# Editing a nanobody against a Flavobacteriaceae response regulator

The site on this target, a DNA-binding response regulator from Flavobacteriaceae, sets greasy side chains among amides and charges, across helices and loops. A binder has to cover nonpolar surface while accommodating the polar groups beside it. Nothing here is measured in a lab: every structure and outcome is a computed prediction.

Target sequence: MQKEFTIVVADDHPILLEGIVAVIKNEFPRAEITTVNNGADALQKIAHKSPDIAILDIEMPFLDGIEVVRKLRLTTNKTKIIILTLHKEKIFFNEIQDLDIYGYLLKEFSVDEITKCIIAVLNNEKFYSNSIDKYRANNQKKHPEFTKSEVNILKLIATGKTSKKIAEMLFVSVKTIHSHRYNICKKLQLKPENNSLIKWVYQNKNAY

Starting nanobody: EVQLVESGGGLVQAGGSLRLSCVASGIIFSDDILAWYRQPPGNERDWVATILNSKTQYADSVKGRFTVSRDNAKNTLYLQMNSLEPEDTATYYCWDSDGIIWGQGTLVTVSS

This is the structural model for those sequences.
Amino acid sequence: MQKEFTIVVADDHPILLEGIVAVIKNEFPRAEITTVNNGADALQKIAHKSPDIAILDIEMPFLDGIEVVRKLRLTTNKTKIIILTLHKEKIFFNEIQDLDIYGYLLKEFSVDEITKCIIAVLNNEKFYSNSIDKYRANNQKKHPEFTKSEVNILKLIATGKTSKKIAEMLFVSVKTIHSHRYNICKKLQLKPENNSLIKWVYQNKNAY
Amino acid sequence: EVQLVESGGGLVQAGGSLRLSCVASGIIFSDDILAWYRQPPGNERDWVATILNSKTQYADSVKGRFTVSRDNAKNTLYLQMNSLEPEDTATYYCWDSDGIIWGQGTLVTVSS
Repeated sequence: MQKEFTIVVADDHPILLEGIVAVIKNEFPRAEITTVNNGADALQKIAHKSPDIAILDIEMPFLDGIEVVRKLRLTTNKTKIIILTLHKEKIFFNEIQDLDIYGYLLKEFSVDEITKCIIAVLNNEKFYSNSIDKYRANNQKKHPEFTKSEVNILKLIATGKTSKKIAEMLFVSVKTIHSHRYNICKKLQLKPENNSLIKWVYQNKNAY
Repeated sequence: EVQLVESGGGLVQAGGSLRLSCVASGIIFSDDILAWYRQPPGNERDWVATILNSKTQYADSVKGRFTVSRDNAKNTLYLQMNSLEPEDTATYYCWDSDGIIWGQGTLVTVSS
């Protein structure tokens, strides 16, 4: 491929980053690649450089990949986002549909899949790897879909952890935990009272 | 008006130490993710260190030599730089993730 573009790749696993870079460089020799290993640096680099594409792992230190996108969407940034995940069930599509995410890949992607994804995204087309697309189609929602971060928070609330302790355990700010709790309450159509979410969590342990 | 102001830069000989400060006004650092970046002459701005509460992460090039810390009572972020080498010469910037804002930078020059 002879296309010139700029791309940021964010993942906290160095060997995976090296592998992704090698594949992109071989398939797109004219691409300019920047790598980062945490969500805070990912946010900074994407906001500052405005790359054409950003590939973001969901699970990263400081900010998760979805939170990076949420913060970017508060700006005029136009970078097209590809989400990378180890597990397809960690993607809660009804919760992120307003974030204008273009691509979804599993970390076990083939060279063919990442190549097709990048080409599709460069053409302003959305891309879902086959198993992610199949998962999305099969998970018709009777109840709200929660993000991985929201599920983790719900489980920790179920054990009696405070927002401060949850933030410490997950390596995020308390503000991030409050935002997740607010979004969970909004999804569940709960009143924004402290007891509402705790009560729901204890009564609905099989829903998360 | 939100501002970040870096200070503490200057000329130092290799092997020396400096402590940089970043004072915020118009915001309170509280739970913010804060970071230091540096821009060597003629190069891009590089990540140096990030702090969230007591959790820190460092670029490999500075690990063991630089320490990031914060004093929420003074609304200040610090960077202690030890064992400085000429490659550490750069303009140093602090960054706050909440407003995605930068300071104006403070120049550090390390002579051989």

Numbering is sequential along each chain, with no antibody scheme. Each candidate makes one binder edit to the reference, the best design so far.

In the starting model, the nanobody's Ile33, Thr50, Leu52 and Gln57 gather around target Phe62. Its Trp95, Ile100 and framework residues meet the helix bearing target Ala40 to Gln44, while its CDR1, CDR2 and CDR3 loops also reach target residues between Phe171 and Lys175.

## Candidate 1: Leu52 to Phe

With Leu52 to Phe, the predicted association with the target deteriorates sharply. In CDR2, Leu52 rests against target Phe62, Val172 and Ser173. The variant has no reliable pose, so its contacts cannot be read, but a rigid ring may fit this space poorly. Leu52 stays.

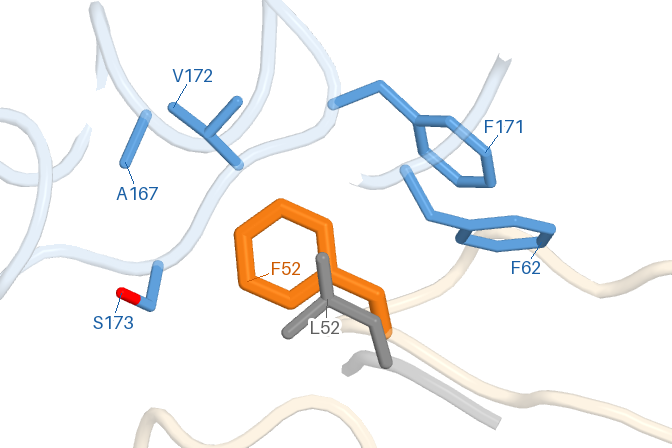
Leu52 to Phe near target Phe62, Phe171, Val172 and Ser173, with the old side chain gray, the new one orange and target residues blue. These views use one predicted model apiece and draw its polar contacts as dashes; some don't hold up in repeat predictions, and the text doesn't count them.

## Candidate 2: Asp32 to Gly

Against the reference, the Asp32 to Gly variant loses on predicted affinity. Asp32 in CDR1 forms a salt bridge with target Lys175, whereas Gly holds no steady contact. The binder also lets go of target Phe171, Val172 and Val174, and its Lys55 moves onto target Phe62. Gly both removes a side chain and loosens the backbone, so the loss cannot be pinned on the salt bridge alone. The edit is dropped.

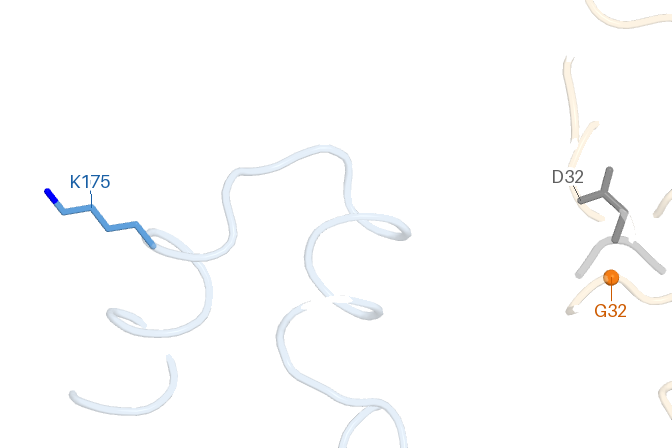
Asp32 to Gly, with target Lys175.

## Candidate 3: Trp95 to Gly

Carrying Trp95 to Gly, the binder is expected to attach far less firmly. The CDR3 indole lies across target Ala40, Leu43 and Gln44, and without it the model settles on no dependable pose. Removing so broad a side chain probably leaves this helix face uncovered. Trp95 stays.

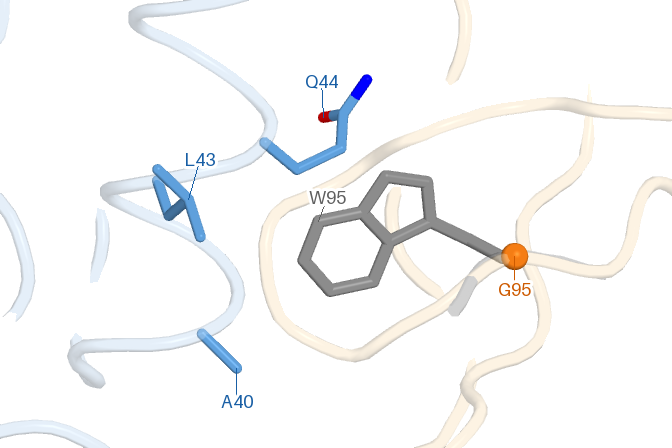
Trp95 to Gly laid onto the earlier pose, with target Ala40, Leu43 and Gln44.

## Candidate 4: Gln57 to Met

With Gln57 to Met, the modelled association seems to improve. Gln57 in CDR2 hydrogen-bonds to target Asn38 and leans on Phe62. Met gives up that bond but lies against both Pro61 and Phe62 of the target. A flexible nonpolar chain plausibly gains more from covering these two rings than the amide gains from a bond that competes with water. This candidate becomes the reference.

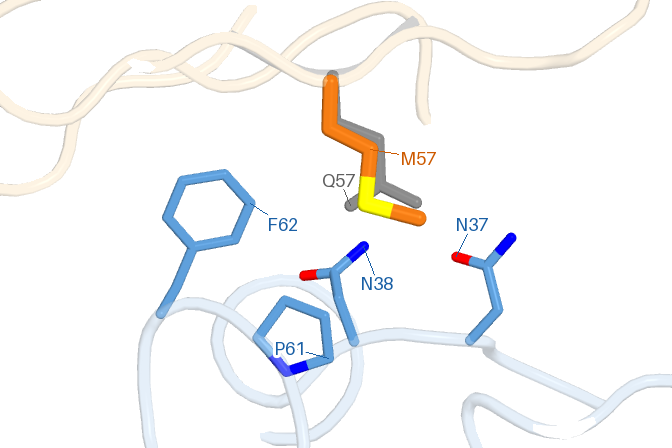
Gln57 to Met, with target Asn37, Asn38, Pro61 and Phe62.

## Candidate 5: Asp31 to Asn

The Asp31 to Asn variant ties with the reference on predicted affinity. This CDR1 position touches target Val174 in the starting model, but in the current reference it has no steady partner, and Asn finds none either. Its charge appears to matter little. Asp31 is retained.

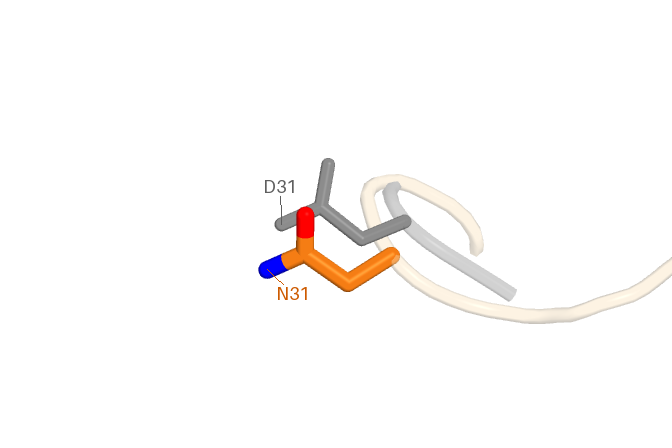
Asp31 to Asn, with no target residue close enough to draw.

## Candidate 6: Ile33 to Phe

Carrying Ile33 to Phe, the binder is predicted to attach much less firmly. Ile33 in CDR1 nestles against target Phe62 and Leu63, while the variant cannot be placed with confidence. Phe is also hydrophobic, so shape is the likelier problem: the ring may need more room than this spot offers. The reference stands.

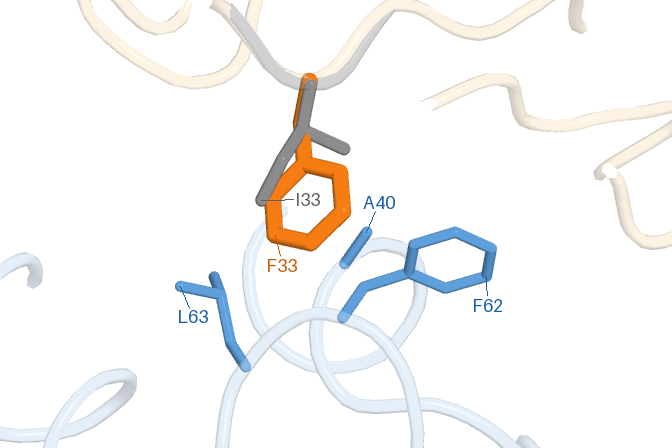
Ile33 to Phe laid onto the earlier pose, with target Ala40, Phe62 and Leu63.

## Candidate 7: Ile33 to Met

With Ile33 to Met, the computed association deteriorates severely. No trustworthy pose emerges to replace the fit of Ile against target Phe62 and Leu63. Met has nearly the volume of Ile but is longer and unbranched, which suggests that the bulk must sit close to the backbone. The edit is discarded.

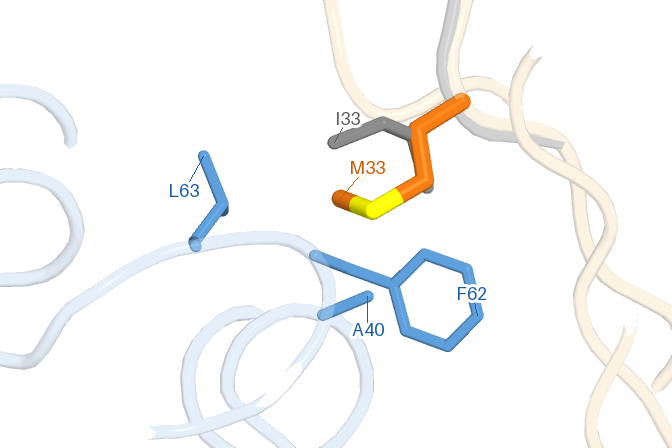
Ile33 to Met laid onto the earlier pose, with target Ala40, Phe62 and Leu63.

## Candidate 8: Asp98 to Ile

Against the reference, the Asp98 to Ile variant loses on modelled affinity. Asp98 in CDR3, initially paired with target Lys175, now only grazes target Lys71, and Ile makes no steady contact. So faint a contact explains little, though a carboxylate near lysine may be more useful than an exposed greasy group. Asp98 stays.

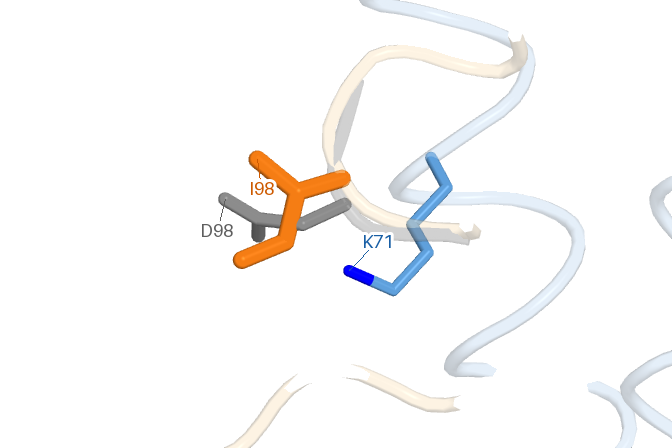
Asp98 to Ile, with target Lys71.

## Candidate 9: Ile33 to Gly

Carrying Ile33 to Gly, the binder is expected to hold the target far less firmly. Gly has no side chain to offer target Phe62 and Leu63, and the pose becomes uncertain. Together with the Phe and Met results, this suggests a space that needs filling but accepts few shapes. The reference is unchanged.

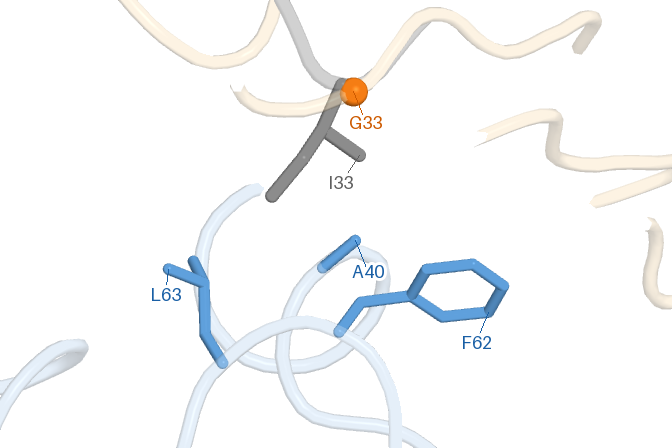
Ile33 to Gly laid onto the earlier pose, with target Ala40, Phe62 and Leu63.

## Candidate 10: Ile33 to Val

With Ile33 to Val, the predicted association seems to hold. Val keeps the contacts with target Phe62 and Leu63. Elsewhere, binder Ile100 picks up target Ala47, and binder Tyr37 loses its packing against target Asp41. Val and Ile both branch at the beta carbon, so a compact, branched shape is probably what this position needs. With no gain, Ile33 remains.

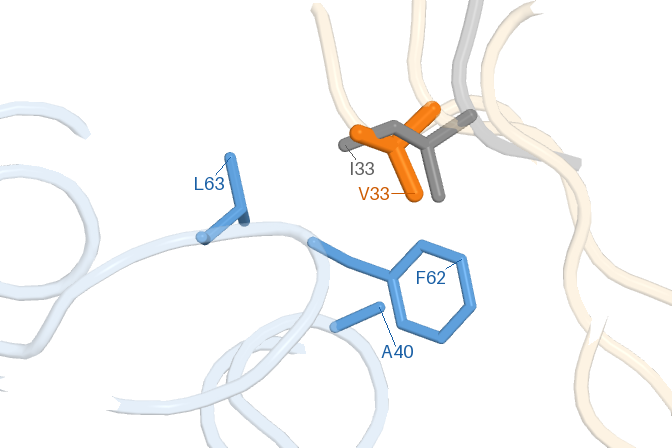
Ile33 to Val, with target Ala40, Phe62 and Leu63.

## Candidate 11: Asp32 to Asn

The Asp32 to Asn variant beats the reference on predicted affinity. The early salt bridge to target Lys175 is already absent from this reference, and neither Asp nor Asn touches the target steadily, so contacts do not explain the gain. Unlike Gly, Asn sheds the charge while keeping a similar side chain, which may help preserve the shape of CDR1. The new reference carries Asn32 and Met57.

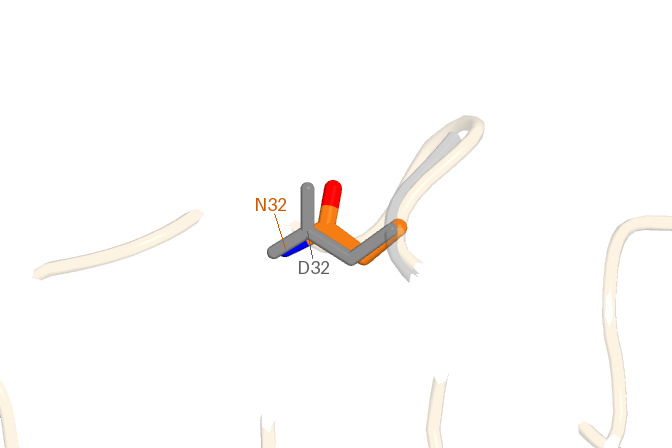
Asp32 to Asn, with the old binder laid onto the new pose and no target residue close enough to draw.

## Candidate 12: Ile100 to Leu

Carrying Ile100 to Leu, the binder is predicted to attach more firmly. Both residues meet target Leu43 from CDR3, so the partner is unchanged. Leu branches one carbon farther from the backbone, which may let it sit more snugly on the helix. Leu100 joins Asn32 and Met57 in the reference.

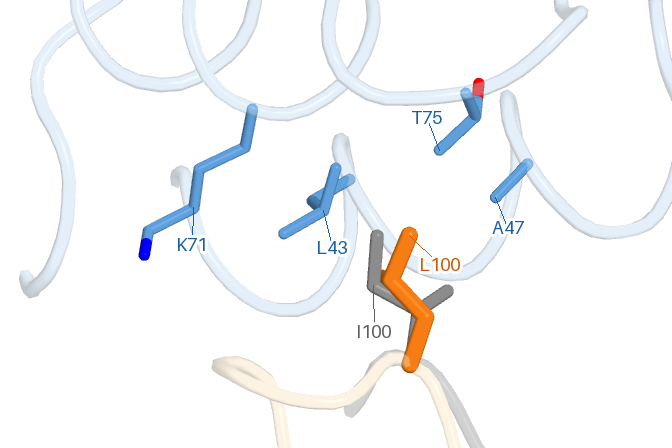
Ile100 to Leu, with target Leu43, Ala47, Lys71 and Thr75.

## Candidate 13: Leu100 to Asp

With Leu100 to Asp, the modelled association deteriorates steeply. The contact with target Leu43 disappears, and Asp merely brushes target His48, although binder Met57 adds a contact with target Asn37. Asp resembles Leu in outline, but a carboxylate is costly to strip of water beside a hydrocarbon, a likely reason for the loss. Leu100 stays.

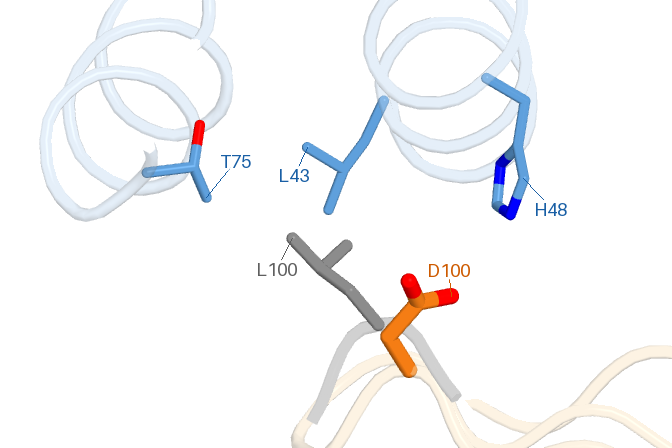
Leu100 to Asp, with target Leu43, His48 and Thr75.

## Candidate 14: Leu52 to Phe

Against the current reference, the Leu52 to Phe variant loses on computed affinity, though by less than it does on the starting design. Leu52 now contacts only target Phe62, and Phe keeps that contact, so no lost partner explains the drop. Both results suggest that an aliphatic chain fits here better than a ring. Leu52 is kept.

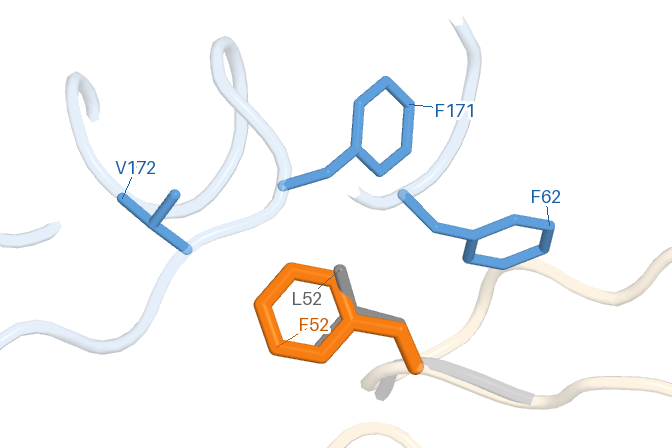
Leu52 to Phe, with the old binder laid onto the new pose and target Phe62, Phe171 and Val172 drawn.

## Candidate 15: Phe29 to Ile

Carrying Phe29 to Ile, the binder is expected to attach about as firmly as before. Neither side chain at this CDR1 position has a lasting target contact, which fits the neutral result. Binder Met57 gains a contact with target Asn37, to no evident benefit. Phe29 remains.

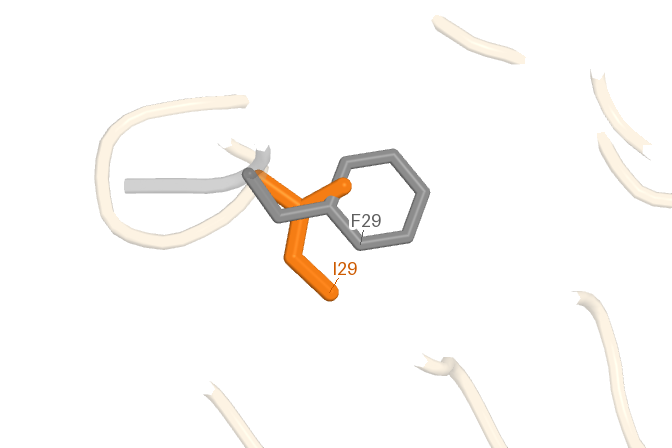
Phe29 to Ile, with the old binder laid onto the new pose and no target residue close enough to draw.

## Candidate 16: Thr50 to Asn

With Thr50 to Asn, the predicted association appears to hold steady. Thr50 in CDR2 sits against target Phe62, and Asn keeps that contact while adding a hydrogen bond to target Asn38. The bond may only repay the cost of taking both amides out of water. The edit is not carried forward.

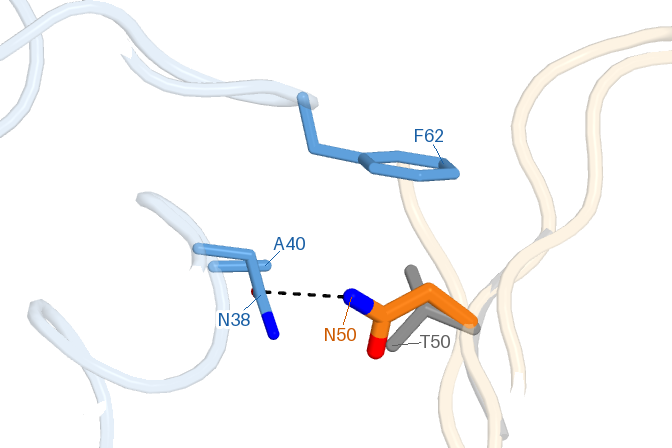
Thr50 to Asn, with the old binder laid onto the new pose and target Asn38, Ala40 and Phe62 drawn.

## The final design

The best design combines Gln57 to Met, Asp32 to Asn and Ile100 to Leu. Its predicted binding is far better than that of the start, although the modelled interface is only moderately confident. The early contacts with target Phe171 to Lys175 are gone.

Final nanobody: EVQLVESGGGLVQAGGSLRLSCVASGIIFSDNILAWYRQPPGNERDWVATILNSKTMYADSVKGRFTVSRDNAKNTLYLQMNSLEPEDTATYYCWDSDGLIWGQGTLVTVSS

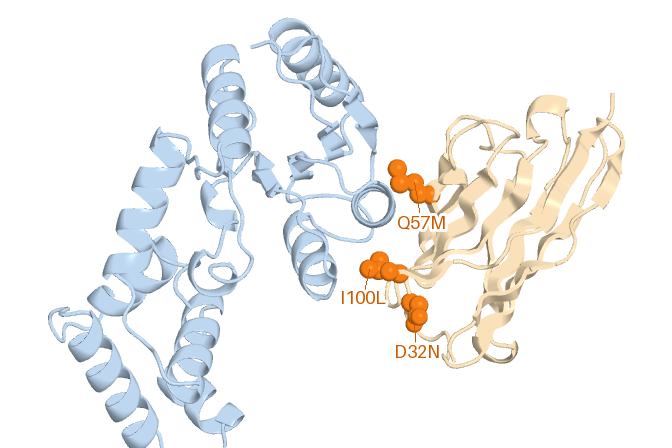
The whole final complex, with the target pale blue, the binder pale orange and the side chains that differ from the start as orange spheres.

## What this target wants from a binder

The predictions favor closely fitted nonpolar cover on two patches. Around target Pro61, Phe62 and Leu63, they favor beta-branched Ile or Val at binder position 33, Leu at 52 and flexible Met at 57, with Thr or Asn equally acceptable at 50. On the helix bearing target Ala40, Leu43 and Gln44, they favor the broad ring of Trp at binder position 95 and Leu at 100.

Polar contacts border these patches. Binder Asp98, preferred over Ile, pairs with target Lys71 in the final model. From the framework, binder Tyr37 hydrogen-bonds to target Asp41, binder Glu44 pairs with target Lys49, and binder Trp47 and Trp102 rest on target Asp41 and Gln44 respectively, though no edit tests these framework positions. Away from direct contact, Asn is favored at binder position 32.

The binder choices that the predictions argue against are Phe at 33 or 52, Met at 33, Gly at 32, 33 or 95, and Asp at 100, where the target presents Leu43.